# Mutating a minibinder against a winged helix regulator

The target was a winged helix family transcriptional regulator from *Odoribacter splanchnicus*, possibly just one domain of it.

Target sequence: MEKIIIVEKRAVIAEEILKVVKIGNYKVEVVKTNADAFLYYDSGQTKAIVLENNYDGLYRILRRIRLEDRKTVIFVKGHPMADEEIEMALGEGADNYITHFTSRELKAYLQAWFRYAGWQVEKEYVLNRQVHLAVASQRLFLPNGSLLLSECEFRVLELLARNKGKVVAYEELIGIYWFEYNADTKTYLCKCIGRLRHILGEDSGLTITNVYKRGYMLEDLDVF

Starting binder, 94 residues: SLSDEAEDELFALAAGVVSKAFPVDSEDFDEFFDRLFRLLMGEISAEELADFIDRMRRSLSEEEGERFVDELIEVFEEMGLDELAEEIREKRRQ

Predicted complex (target, then binder):
Amino acid sequence: MEKIIIVEKRAVIAEEILKVVKIGNYKVEVVKTNADAFLYYDSGQTKAIVLENNYDGLYRILRRIRLEDRKTVIFVKGHPMADEEIEMALGEGADNYITHFTSRELKAYLQAWFRYAGWQVEKEYVLNRQVHLAVASQRLFLPNGSLLLSECEFRVLELLARNKGKVVAYEELIGIYWFEYNADTKTYLCKCIGRLRHILGEDSGLTITNVYKRGYMLEDLDVF
Amino acid sequence: SLSDEAEDELFALAAGVVSKAFPVDSEDFDEFFDRLFRLLMGEISAEELADFIDRMRRSLSEEEGERFVDELIEVFEEMGLDELAEEIREKRRQ
Repeated sequence: MEKIIIVEKRAVIAEEILKVVKIGNYKVEVVKTNADAFLYYDSGQTKAIVLENNYDGLYRILRRIRLEDRKTVIFVKGHPMADEEIEMALGEGADNYITHFTSRELKAYLQAWFRYAGWQVEKEYVLNRQVHLAVASQRLFLPNGSLLLSECEFRVLELLARNKGKVVAYEELIGIYWFEYNADTKTYLCKCIGRLRHILGEDSGLTITNVYKRGYMLEDLDVF
Repeated sequence: SLSDEAEDELFALAAGVVSKAFPVDSEDFDEFFDRLFRLLMGEISAEELADFIDRMRRSLSEEEGERFVDELIEVFEEMGLDELAEEIREKRRQ
């Protein structure tokens, strides 16, 4: 039986969470700290983990989980001290950042994300004979092995793969991860594309072409 | 080699300079950041990027071009890319 781990140190709220947050047959466990949550975390047995936005190892825990686990749903809850905290948590692999909630809202957020994640579990993009992208694990399979993509790498490559052979506009690519099209977000896209080109290399048979003033296109070099 | 955070800072600072002179949707904007990334990966040399930057400078008015290069040199020196900054200065003197 898979479990849901929720960090909540306030006993009254923890009791309410245990009473209200009932989703399918998942076992709900409430712990007081992010460290305890990580101690009980098991990638094969944990459906979701809800961490608090505190300075006690949050980003280290996110990185440790996401090194090999793209399936577990990760939420961060609490009030950020700066906008950069939200961006950092999401960039390190959190699926959502919740600044205010009731126990009913937390249940609803988790149910919605489980539906979304369930829709992605069986999805896979075959990019050519040698390369495929697994959506649920966010893992790219190449002739010489496989690797886990960063969140921006995955989102960008998925959109390009979905439109293989067609130009995807800069604004559309930027919109899936960075939202607003401006000089800063354009450079983030350029950097992400550079990383994807490096990962694909010469042996993959794929290239990402910049169609200036329009966007990027994923192409199969074996197709003329 | 720069950390991921330092690379992000470098790109943000450079974007502030480049976007003043080159539209975000321009070929020069895209080519600059592609070449900057390739420099960081060791795929091209500081001289190669400096050549491209010199072409960007020459595409602007004299005043705009000199300011563009001055501001880029400041960014690169701040970020520890002293060899690139010197190559840019050398191209400017030619």

All structures and effects described here came from computation, not from experiment.

The binder sat on the target through its first two helices and the loop between them. Its Phe11, Phe29, Phe33 and Phe37 covered a helical stretch of the target from Ala183 to Arg195. Around them, acidic binder side chains paired with the target's Lys186, Lys191, Arg197 and Lys213. Each variant was made from the best design so far, the baseline, and compared with it.

## The central patch and its borders

The first variant, F29N, replaced a binder ring that lay against the target's Ala183, Lys186 and Thr187. Predicted binding was much weaker. No reliable pose emerged, perhaps because a small polar amide could not cover the nonpolar parts of those residues.

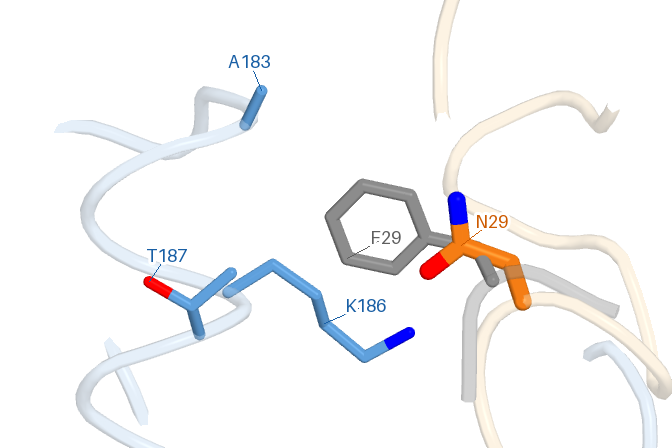
F29N beside the target's Ala183, Lys186 and Thr187, with the old side chain in gray, the new one in orange and target residues in blue. The close-ups each come from a single predicted structure, whose polar contacts are dashed; the text follows the consensus of the predictions, so the two can differ.

D8E lengthened an aspartate in the binder's first helix that formed a salt bridge with the target's Lys191. The variant was predicted to bind far worse, and its placement was uncertain. Since the charge was preserved, the reach of the side chain may have mattered.

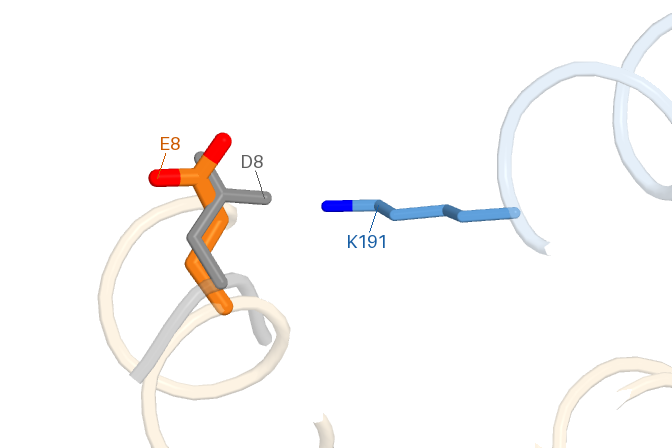
D8E with the target's Lys191.

E43W put tryptophan in place of a binder loop glutamate that only grazed the target's His198. Predicted binding was sharply reduced, with no dependable pose. So faint an original contact did not explain the loss.

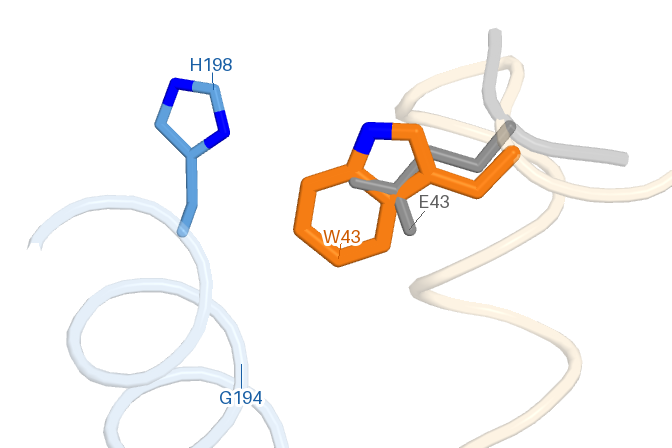
E43W near the target's Gly194 and His198.

F29Q again replaced the ring resting on the target's Ala183, Lys186 and Thr187. It too was predicted to bind much worse and could not be placed with confidence. Glutamine is longer than asparagine, but apparently was no better a substitute for a broad hydrophobic face.

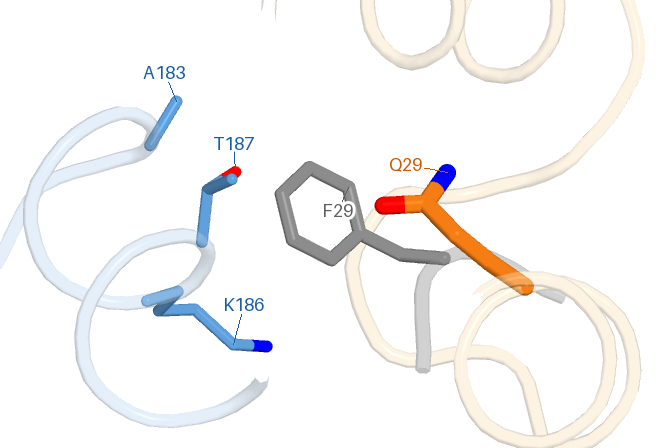
F29Q beside the target's Ala183, Lys186 and Thr187.

## Along the binder's second helix

D30E extended an aspartate that hydrogen-bonded to the target's Tyr170 and Asn210 and formed a salt bridge with Lys186. Predicted binding was weaker. Glutamate kept these interactions and added packing on Tyr170 and Lys186, but the binder's neighboring Glu31 lost its hydrogen bond and packing with the target's Tyr212. The extra length probably disturbed the local fit.

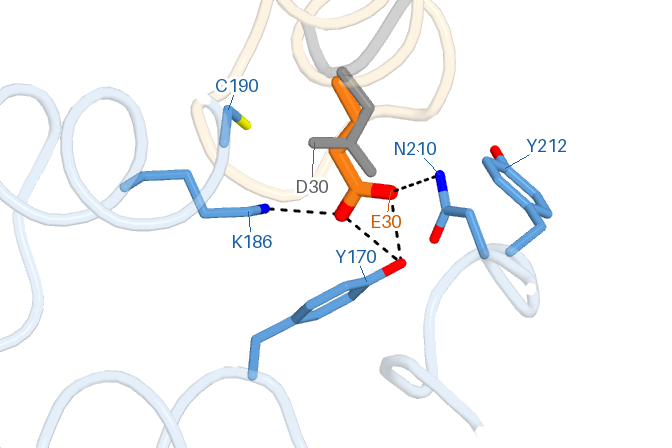
D30E among the target's Tyr170, Lys186, Asn210 and Tyr212.

F37P exchanged the ring covering the target's Lys191, Gly194 and Arg195 for proline. This variant was predicted to bind worse. Proline merely brushed Cys190, Lys191 and Gly194. The binder's Asp4 gained a backbone hydrogen bond with Lys191, but its Asp30 and Glu31 lost their hydrogen bonds to Asn210 and Tyr212. Proline likely covered too little surface and strained the helix.

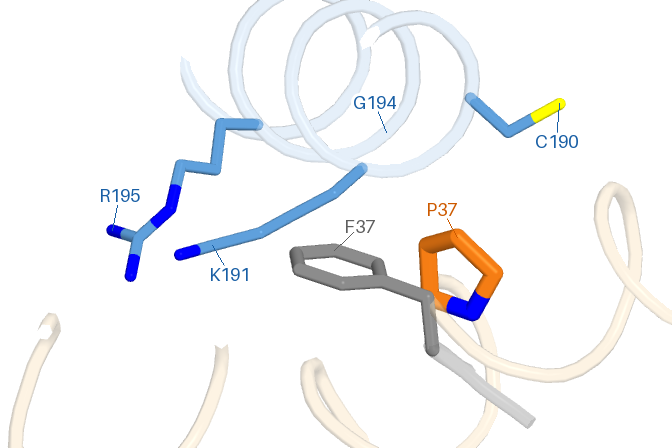
F37P facing the target's Cys190, Lys191, Gly194 and Arg195.

In E27F, phenylalanine replaced a glutamate that leaned on the target's Tyr212. Predicted binding fell steeply, and the model gave no trustworthy pose. Aromatic rings can stack, but losing an acid near this basic surface may have cost more than any stacking could repay.

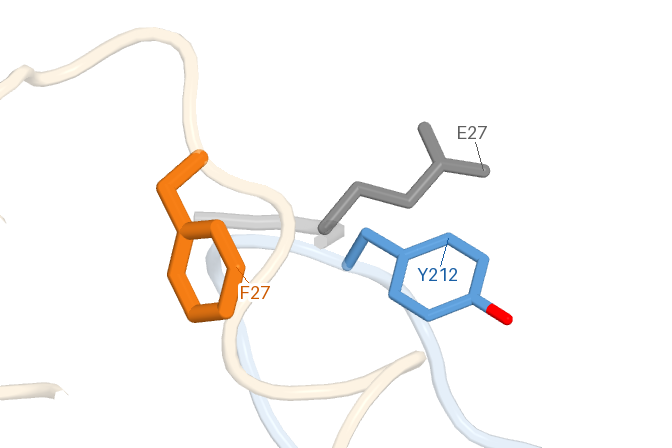
E27F, laid onto the earlier design's pose, near the target's Tyr212.

M41Y swapped a methionine packed against the target's His198 for tyrosine. Predicted binding was improved, and this variant became the baseline. The ring made only light contact with the target's Arg195 and His198. Tyrosine can suit arginine and histidine neighbors, though these slight contacts did not clearly account for the gain.

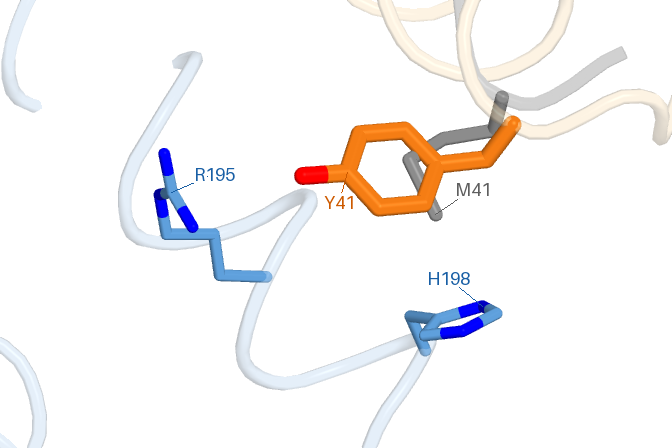
M41Y beside the target's Arg195 and His198.

F37M changed the phenylalanine one turn away, which in this baseline rested on the target's Gly194 and Arg195. The variant was predicted to bind much better and was carried forward. Methionine retained both contacts and also reached Lys191. Its flexible, nonpolar chain probably fitted over the glycine and between the lysine and arginine stems better than a rigid ring.

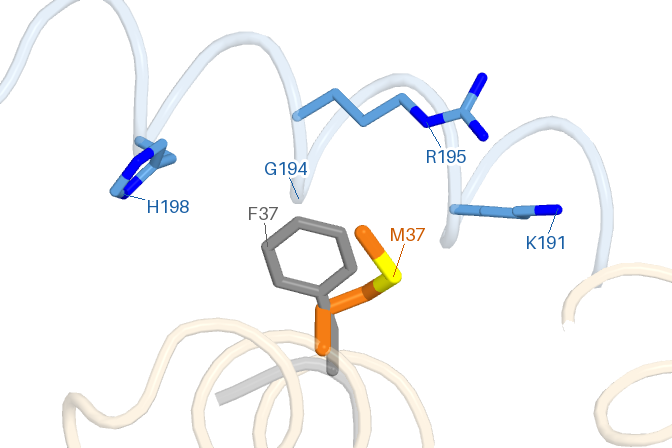
F37M against the target's Lys191, Gly194 and Arg195.

## The flanking loops and the first helix

E43L removed the binder's loop glutamate, which by now hydrogen-bonded to the target's His198. Predicted binding was far weaker. Leucine found no lasting contact, the binder's Asp25 lost its salt bridge to Lys213, and its Glu31 stopped packing on Tyr212. Together with the tryptophan result, this suggested that the position suited a polar or acidic residue over a hydrophobic one.

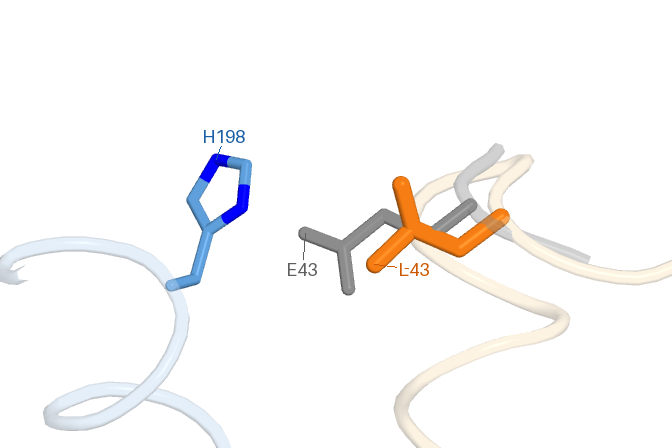
E43L near the target's His198.

A15S added a hydroxyl to a first-helix alanine that touched the target's Thr187. Predicted binding was stronger, so the mutation joined the baseline. Serine kept the packing and formed hydrogen bonds to Thr187 and the backbone of the target's Ala183. It seemed small enough to fit while satisfying polar groups that alanine could not.

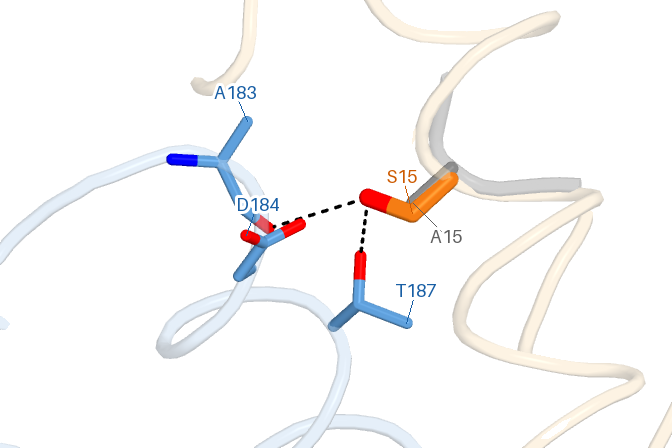
A15S with the target's Ala183, Asp184 and Thr187.

D25W replaced the loop aspartate paired with the target's Lys213. The variant was predicted to bind far worse. The pose shifted, with tryptophan lying on the target's Tyr170 and Lys186 and making a backbone hydrogen bond with Asn210. The binder's Asp4 and Asp30 gained polar contacts, but the Lys213 salt bridge disappeared, Ser15 lost its bond to Ala183, and Val24 left Tyr181 and Ala183. Accommodating the large ring apparently displaced more useful interactions than it created.

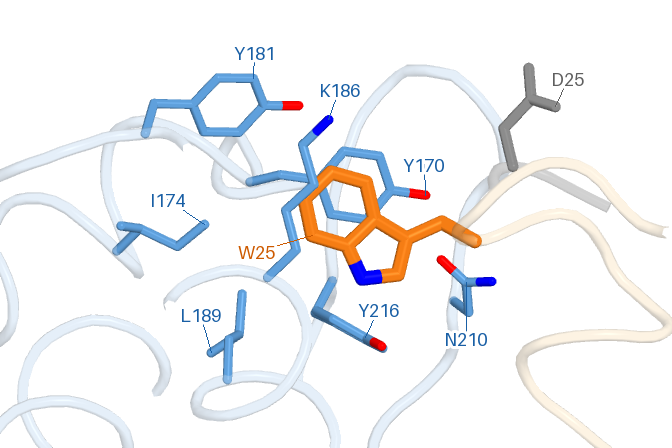
D25W, with the old binder laid onto the new pose, near the target's Tyr170, Tyr181, Lys186 and Asn210.

## Around the start of the second helix

E31V altered a glutamate that both packed on and hydrogen-bonded to the target's Tyr212. Predicted binding was essentially unchanged, and the baseline kept glutamate. Valine preserved the packing alone, suggesting that the hydrogen bond contributed little.

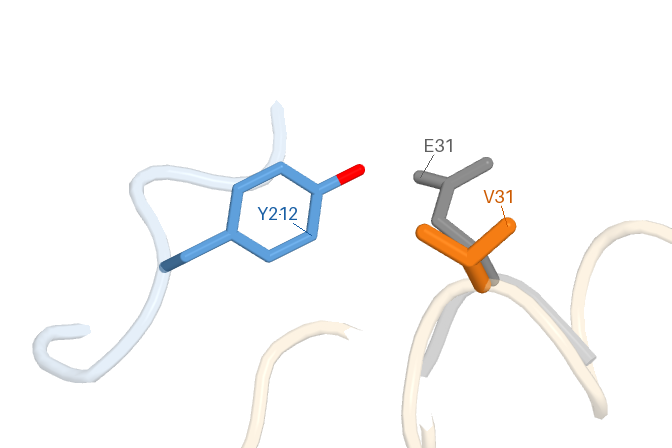
E31V beside the target's Tyr212.

F29T substituted threonine for the phenylalanine, whose packing in this baseline was confined to the target's Lys186. Predicted binding was reduced. Threonine held no persistent contact, the binder's Ser15 lost its bond to Ala183, and its Val24 came away from Tyr181. The ring may have supported neighboring binder residues as well as touching the target, consistent with both amide results.

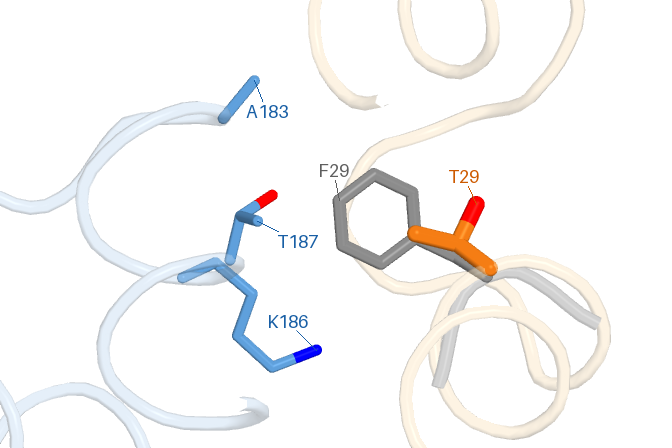
F29T facing the target's Ala183, Lys186 and Thr187.

D30R reversed the charge of the aspartate linked to the target's Tyr170, Asn210 and Lys186. This variant was predicted to bind much worse. Arginine packed on Tyr170, Cys190 and Asn210 and kept the hydrogen bond to Asn210, but not the one to Tyr170 or the salt bridge. The binder's Phe29 regained Thr187, while its Ser15 lost its hydrogen bonds and packing. Like glutamate, arginine was probably too long, and it also brought positive charge near Lys186.

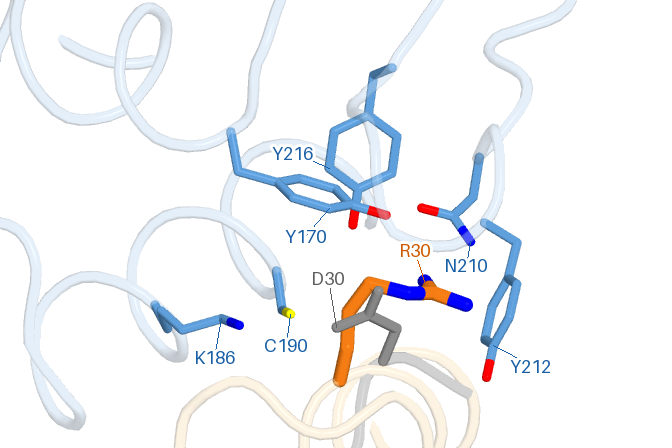
D30R among the target's Tyr170, Lys186, Cys190 and Asn210.

## The final interface

The best design carried A15S+F37M+M41Y. It was predicted to bind much better than the starting design, with a confidently modelled interface in which the binder's Tyr41 packed on the target's Arg195 and His198.

Final binder: SLSDEAEDELFALASGVVSKAFPVDSEDFDEFFDRLMRLLYGEISAEELADFIDRMRRSLSEEEGERFVDELIEVFEEMGLDELAEEIREKRRQ

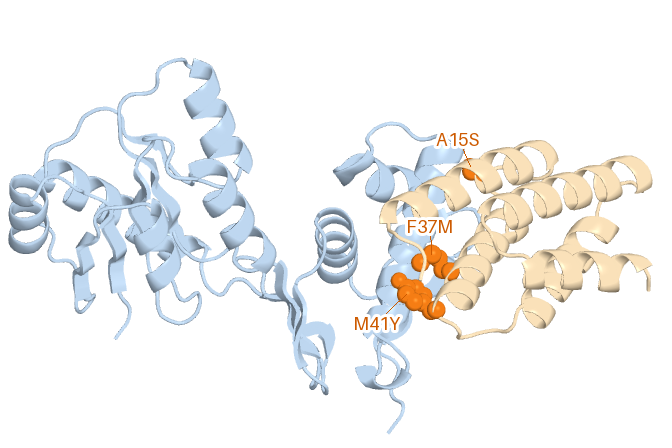
The whole final complex, with the target in pale blue, the binder in pale orange and the side chains that differ from the start as orange spheres.

The predictions favored nonpolar cover along the target's helix from Lys186 to His198: phenylalanine at binder position 29, flexible methionine at 37 and tyrosine at 41. The binder's Phe11, Val24 and Phe33 also supplied packing but were never varied. At position 15, a small hydroxyl suited the target's Ala183 and Thr187.

Around that center, the predictions favored acids. Short aspartates did best at binder position 8, facing Lys191, and at 30, facing Tyr170, Lys186 and Asn210. Asp25 near Lys213, Glu27 near Tyr212 and Glu43 near His198 were worth keeping, while position 31 tolerated valine. The changes to avoid were smaller polar residues at 29, proline at 37, longer side chains at 8 or 30, and bulky hydrophobic residues at 25, 27 or 43.